Reading an integrase surface through one minibinder

Let's begin with the surface our binder covers: a patch of helix and loop on the target, with greasy and aromatic side chains at its center and charged ones around the rim. The target is a site-specific integrase from Eubacteriales, of the family of enzymes that cut and rejoin DNA at defined sequences. Everything here, structures and binding outcomes alike, is computed, not measured at the bench.

Target sequence: MKDQYRDQCKIPTTYTEDEISRVLSAVERSSAIGKRNYLILLLAAEYGWRSGDIVSFQFSQIDWDSNRISFRQDKTDVPVEYPLLSSVGNAIIDYLKHGRPKSDAPEVIVSAEVGKHGTPLKPPTIHSIVCRYMREAGITHWKEKKHGPHSLRHSLASNMLKNNVSMPVIGTVLGHQRTETTKIYLKVDIGKLALCP

Starting binder, an 84-residue minibinder: MTLKDFLVVKVIQMQVEINSNDGNSKFGKKMLKALEDIREKADKIPDDDDEEKVEKLVKKYRKIAKKFEGSEELREKIYGKKKR

Co-folded model of the target and the binder:
Amino acid sequence: MKDQYRDQCKIPTTYTEDEISRVLSAVERSSAIGKRNYLILLLAAEYGWRSGDIVSFQFSQIDWDSNRISFRQDKTDVPVEYPLLSSVGNAIIDYLKHGRPKSDAPEVIVSAEVGKHGTPLKPPTIHSIVCRYMREAGITHWKEKKHGPHSLRHSLASNMLKNNVSMPVIGTVLGHQRTETTKIYLKVDIGKLALCP
Amino acid sequence: MTLKDFLVVKVIQMQVEINSNDGNSKFGKKMLKALEDIREKADKIPDDDDEEKVEKLVKKYRKIAKKFEGSEELREKIYGKKKR
């Protein structure tokens, strides 16, 4: 019985790339809600964004001509710039065309809930959505792993380490310091994370 | 990203920008309605790459964008710069 020192030393608390792929694949994408939730999961998994940054994501932050996303992080006020990854760009387009309710809101992601229609989501809702798909993904030892967007963020860091990305570079991707991440994503490569054309 | 996809995202971004600056003016409401008409027409074009039909809609979008840019330049000269 290992009650004092939990099994986390023996069971990984982060998610492998394959496990993250299974979380993303758990989303049924033919519905409006599924298109929204898929985009939310991509932002958490591929950029490591926190819930506050996901709900605050605005059209003004996207430069489709240069394939960049730029903003100031909600929690830390650190400015960051990310490449607009092809997977993310395609998910945004699909959501805007076939999922997003009509809304004047500057936020990309909005509620379809009656009474809140077309207004931005709140961070606890992001946490709930991510946890749902983590639960539904069929991941071995899921109950003993951490859940929510922060666990996907930690998993991104862990997977970068496994691919020999240095700690300072990982800190830059996670927005721990003021920097532009486009060159980092290009160097890390790169075959997994194609830029949006 | 197809030309149609690019058009749709640019139209949506412009609708958001107009609403932020002066969505309640007669001029703003007219531009917003014209942009919505472009979106509706683009949605009816099949996803296969018939770029000729989409290019006609891009032309309409560019006319609206020019008018909006002109009004923003005038506001900037009178009241000072905003974002850019």

On the target, F59, I93, L96 and K97 sit in helices, while W64, D65, R100, K102 and the stretch S103 to P106 sit in loops. The binder meets them mostly with its first helix. There, V9 rests on the target's W64, I12 on F59 and L96, and V16 on F59 and P106. Polar contacts surround that core: binder D5 and D47 pair with K97, K10 with D65, E36 with K102, and N19 hydrogen-bonds to D104. Each mutant below is compared with the parent sequence, meaning the best design so far.

1. The first mutant is V9I + I12E + V16A + R39Q. In the parent sequence, the first three residues are the greasy contacts I just listed, and R39, on helix 2, has no steady contact. Honestly, the mutant looks like a big step backward in the predictions, so the parent sequence stays. The model gives no trustworthy pose, so new contacts can't be read. A likely factor is I12E, which puts a charge where the target offers F59 and L96, but the four edits aren't separated.

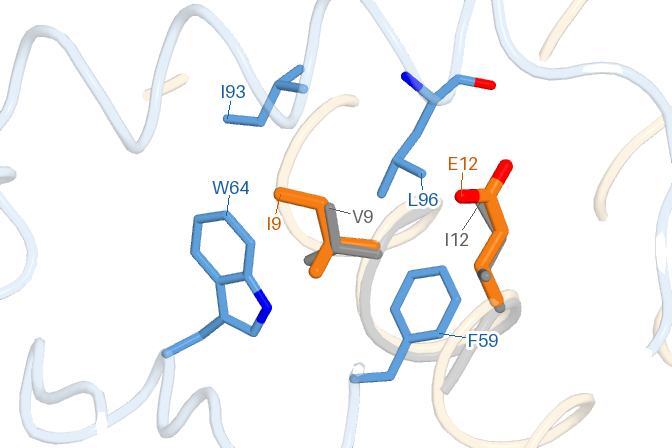
Close-up of V9I and I12E laid onto the parent's pose, old side chains gray, new ones orange, and target residues F59, W64, I93 and L96 blue. Throughout, dashed lines are the polar contacts of just the one model drawn; the text counts only contacts that most of the models share.

2. Next comes D5F + I12V. Binder D5 lies against the target's I93 and forms a salt bridge with K97; I12 covers F59 and L96. D5F + I12V may render the binder, relative to the parent sequence, much less potent at binding the target, by the model's estimate. It is not carried forward. The new pose is too uncertain to interpret. One plain inference is that phenylalanine cannot replace the negative charge that D5 offers K97.

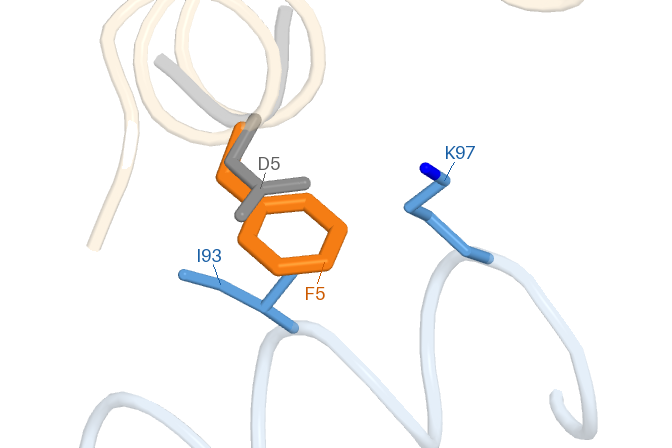
Close-up of D5F with target residues I93 and K97.

3. Now K4E + V9M + Q13F + N19H, all on helix 1. K4 sits near the target's K97, like charge beside like. V9 touches W64, Q13 lies on F59 and its side chain hydrogen-bonds to the backbone of F59 and I62, and N19 bonds to D104. What this variant does to predicted binding is reduce it, by a large margin, and the parent sequence stands. No dependable pose comes back. K4E should suit K97 on charge alone, so the trouble probably lies elsewhere; Q13F, for one, gives up a side chain that can hydrogen-bond.

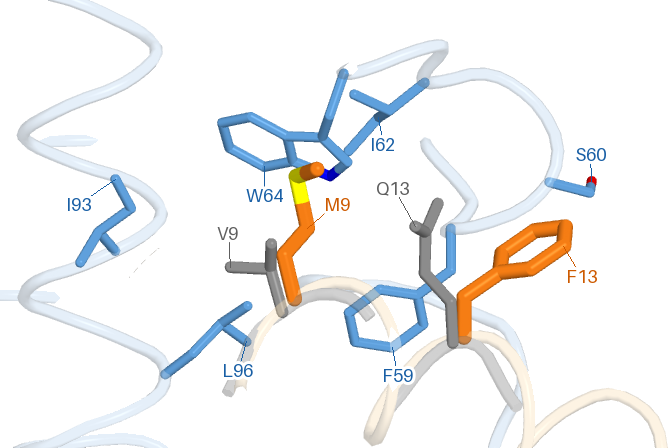
Close-up of V9M and Q13F laid onto the parent's pose, with target residues F59, S60, I62, W64, I93 and L96.

4. The edits here are M1E + V9T + E36D + D47V. M1, in the loop before helix 1, covers the target's W64 and I93, and V9 shares W64. E36 pairs with K102, and D47, in a loop, pairs with K97. The predicted binding call for this mutant against the target is a heavy loss, and nothing is kept. Its contacts can't be assigned with confidence. D47V removes a negative charge facing K97, and M1E puts one among greasy neighbors; either could contribute.

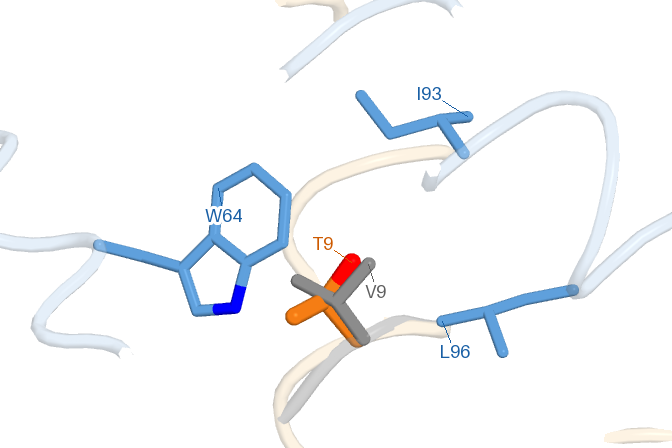
Close-up of V9T laid onto the parent's pose, with target residues W64, I93 and L96.

5. Two edits this time, N19Y + E36Q. N19 touches and hydrogen-bonds to the target's D104, near the end of helix 1, and E36 on helix 2 holds K102 through a salt bridge. The pair leaves the binder a far weaker binder, in prediction, so we return to the parent sequence. The modelled pose is again unreliable. Glutamine has no charge to offer K102, and tyrosine is much bulkier than asparagine, but we can't say which matters more.

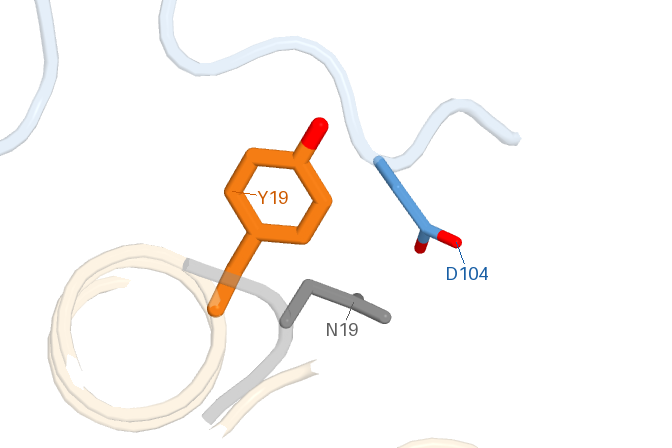
Close-up of N19Y with target residue D104.

6. Here we have V16I + N19D + E36I + R39E. V16 sits on the target's F59 and P106, N19 meets D104, E36 pairs with K102, and R39 has no steady partner. Following these edits, the modelled binder–target complex shows badly impaired binding, and the parent sequence is unchanged. There's no solid pose to inspect. On charge, N19D sets acid against acid at D104 and E36I abandons K102, so both are reasonable suspects.

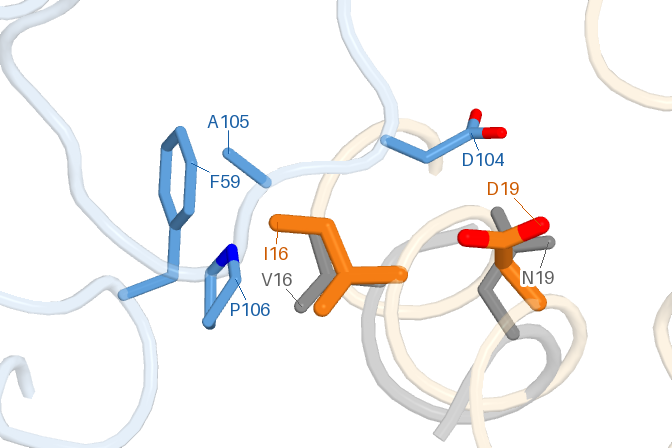
Close-up of V16I and N19D laid onto the parent's pose, with target residues F59, D104, A105 and P106.

7. The next mutant is Q15R + E76D. Neither old residue has a steady contact with the target: Q15 is on helix 1, E76 on helix 3. Honestly, the mutant looks like a wash in the predictions, and it is not carried forward. This time the pose is readable. R15 forms a salt bridge with the target's D104, as opposite charges should, and V16 gains contact with D104 and A105. Meanwhile Q13 loses its hydrogen bond to the backbone of I62, which may offset the gain.

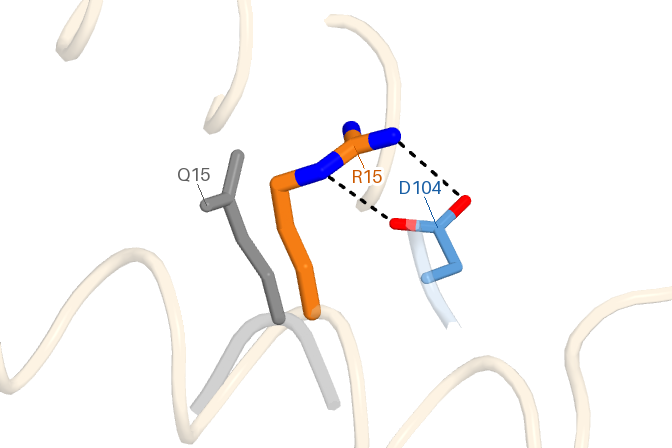
Close-up of Q15R with target residue D104.

8. Now M1I + V9T + Q13F + D47Y. In the parent sequence, M1 covers the target's W64 and I93, V9 touches W64, Q13 sits on F59 with hydrogen bonds to the backbone there and at I62, and D47 pairs with K97. These edits may render the binder, relative to the parent sequence, far less potent at binding the target, as computed. The parent sequence stays. The contacts can't be read reliably, though D47Y clearly gives up the negative charge facing K97, a plausible part of the cost.

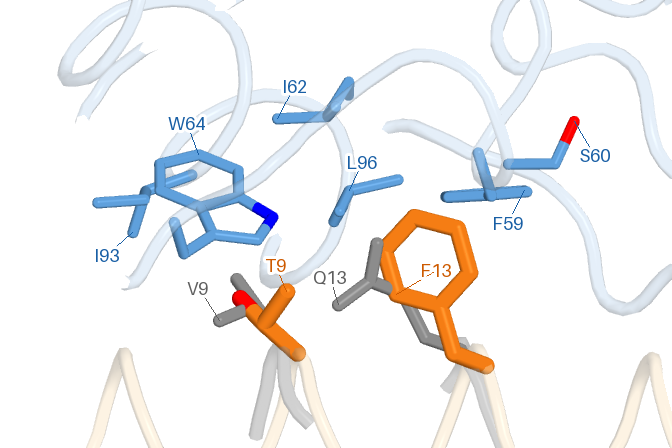
Close-up of V9T and Q13F laid onto the parent's pose, with target residues F59, S60, I62, W64, I93 and L96.

9. Next, I12V + K60F. I12 rests on the target's F59 and L96; K60, on helix 3, has no steady target contact. What this variant does to predicted binding is improve it, and both edits join the parent sequence. V12 is smaller and keeps F59 but lets go of L96. R39 picks up a hydrogen bond to the backbone of L96, while N19 drops its bond to D104 and still touches it. The R39 bond may help, though the contacts don't tell us which edit earns the gain.

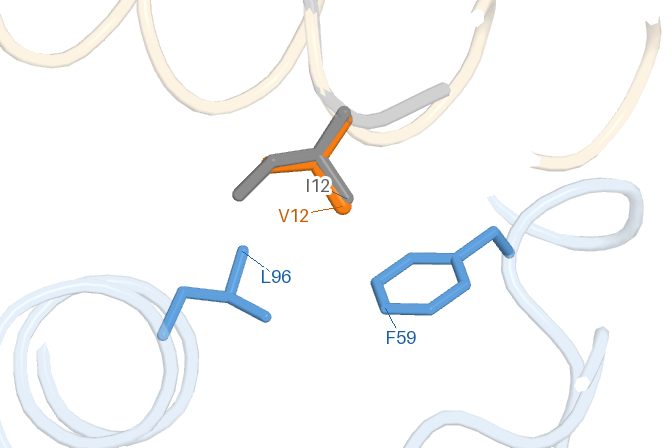
Close-up of I12V with target residues F59 and L96.

10. From this new parent sequence, we try V9G + K63D. V9 still lies against the target's W64, and K63, on helix 3, touches nothing steady. The predicted binding call for V9G + K63D against the target is a large loss, and neither edit is kept. No firm pose emerges. The simplest inference is that glycine has no side chain to set against W64.

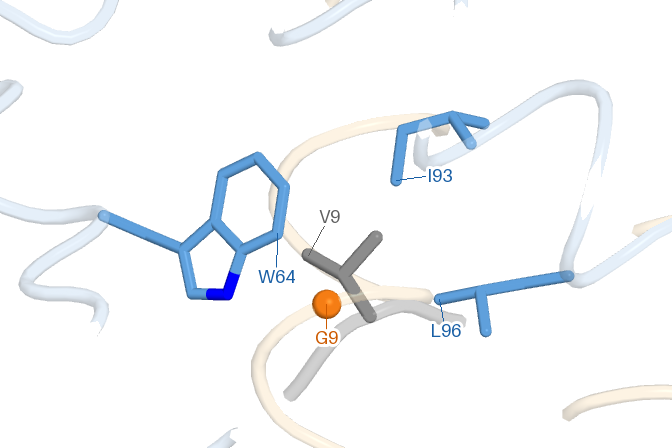
Close-up of V9G with target residues W64, I93 and L96.

11. Here V9G comes with a different partner, K41E. V9 has its W64 contact as before, and K41 on helix 2 has no steady contact. V9G + K41E leaves the binder, by prediction, a much weaker binder, and the parent sequence holds. The pose is once more too doubtful to describe. Losing the greasy side chain at position 9 is again a fair guess, with K41E not ruled out.

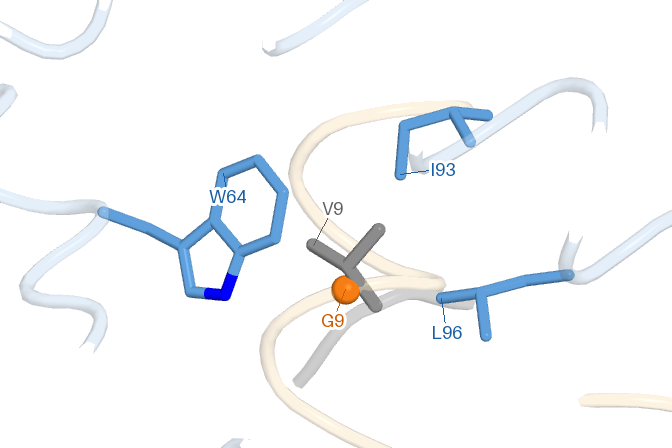
Close-up of V9G with target residues W64, I93 and L96.

12. Four edits now: Q15R + N19A + M31L + K63D. N19 touches the target's D104; the other three old residues make no steady contact. Following these edits, the modelled binder–target complex shows improved binding, and all four are carried forward. R15 bridges to D104, and A19 still touches it. V8 reaches K97, V16 reaches A105, and Q13 swaps its backbone hydrogen bonds at F59 and I62 for one to W64. K10 loses its salt bridge with D65. The new charge pairing at D104 probably helps, but the credit belongs to the set.

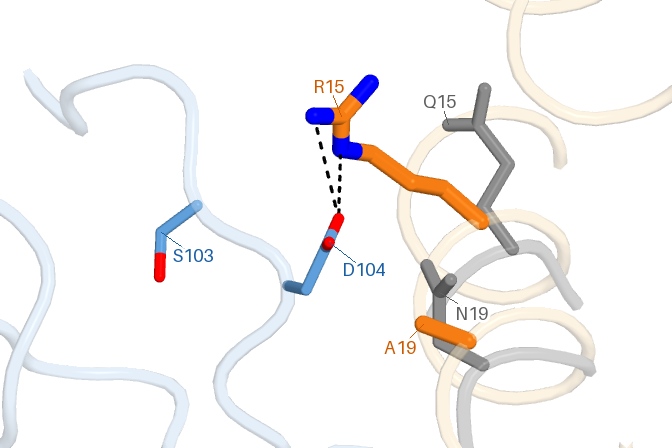
Close-up of Q15R and N19A with target residues S103 and D104.

13. Still on helix 1, V8I + V11S + M14L + S20N. V8 lies on the target's L96 and K97, while V11, M14 and S20 have no steady contact. Honestly, the mutant looks like an improvement in the predictions, and all four edits enter the parent sequence. I8 keeps K97 but not L96. The side chain of N20 hydrogen-bonds to the backbone of D104, and that of R15 to the backbone of S103. Those added polar contacts are a likely reason, shared among edits we can't separate.

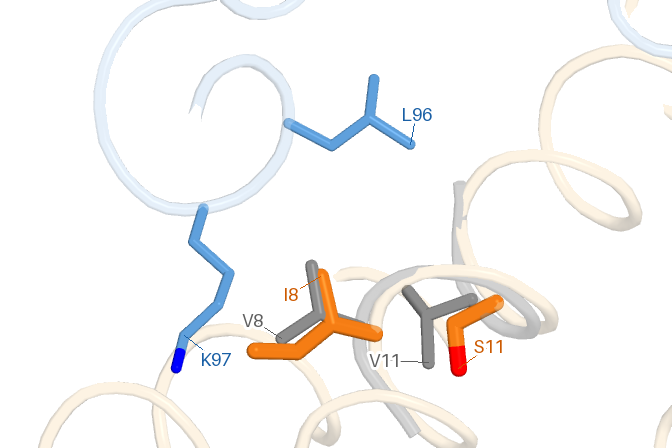
Close-up of V8I and V11S with target residues L96 and K97.

14. V9G returns, now with F27E. V9 touches the target's W64; F27, on helix 2, has no steady contact. V9G + F27E may render the binder, relative to the parent sequence, less potent at binding the target, in the model's view, and it is dropped. Here we do get a pose. G9 makes only faint contact with W64, I93 and L96, while binder F6 and K10 move onto W64. That rearrangement apparently doesn't make up for the missing side chain.

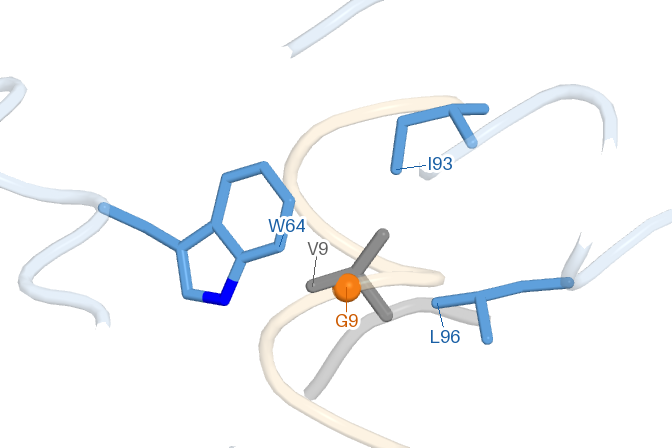
Close-up of V9G with target residues W64, I93 and L96.

15. Now two edits away from the interface, D43N on helix 2 and K56M on helix 3. Neither old residue steadily touches the target. What D43N + K56M does to predicted binding, relative to the parent sequence, is reduce it sharply, so neither is kept. The new residues touch nothing either, but the target's K97 loses two partners: the salt bridge from D47 and the hydrogen bond from R39 to its backbone. That may account for part of the drop; how such distant edits cause it, the contacts don't show.

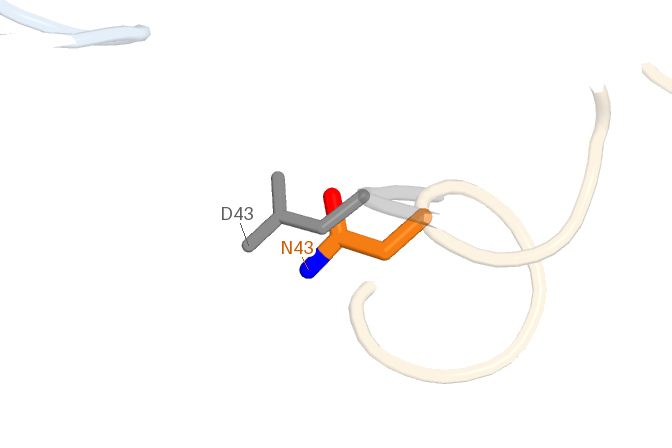
Close-up of D43N, with no target residue near enough to be drawn.

16. Finally, E72D + K83N, on helix 3 and in the tail loop. Neither residue has a steady target contact in the parent sequence. The predicted binding call for E72D + K83N against the target is no change, and the parent sequence stays as it is. The new side chains don't reach the target either, which fits a neutral result.

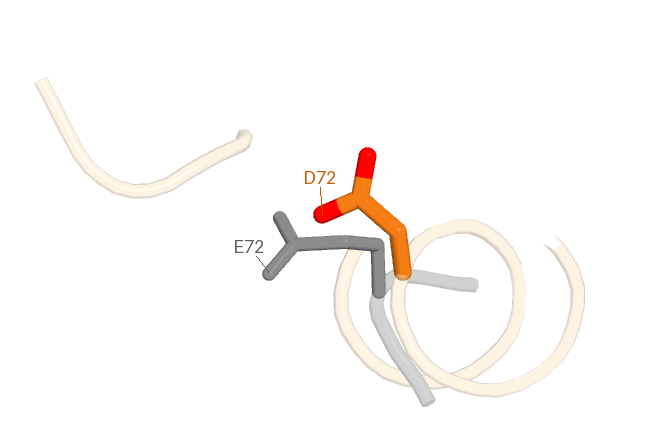
Close-up of E72D, with no target residue near enough to be drawn.

So the best design overall is the mutant from trial 13, which also carries the edits from trials 9 and 12. It is predicted to bind far better than the starting binder.

Final binder: MTLKDFLIVKSVQLRVEIANNDGNSKFGKKLLKALEDIREKADKIPDDDDEEKVEKLVKFYRDIAKKFEGSEELREKIYGKKKR

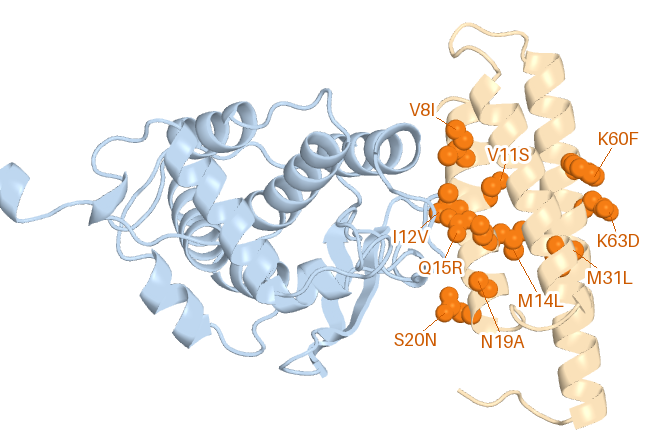
The whole final complex, target in pale blue and binder in pale orange, with side chains that differ from the start shown as orange spheres.

What does this target want from a binder? The predictions favor a greasy strip on helix 1. Position 9 should stay valine against W64: isoleucine, methionine, threonine and glycine all appear only in losing mutants, though always in company. Position 12 wants a greasy side chain over F59, and valine serves well there. V16 suits F59 and P106, and M1 covers W64 and I93; no replacement tried at either appears in a gain.

Around that strip, charge should be matched. Keep acids at 5 and 47 for K97, and glutamate at 36 for K102. Even aspartate at 36 appears only in a losing set. Near D104, arginine at 15, a small alanine at 19 and asparagine at 20 make a favorable group, while aspartate, histidine and tyrosine at 19 turn up only in losses. Keep Q13 polar, since phenylalanine there loses in both sets that include it.

What to avoid, then, is a charge in the greasy strip, a bare glycine at 9, or the loss of an acid that faces a target lysine. And don't assume that residues far from the interface are free to change: some such edits are neutral, others costly. Most edits were tested in groups, so these are leanings, not proofs.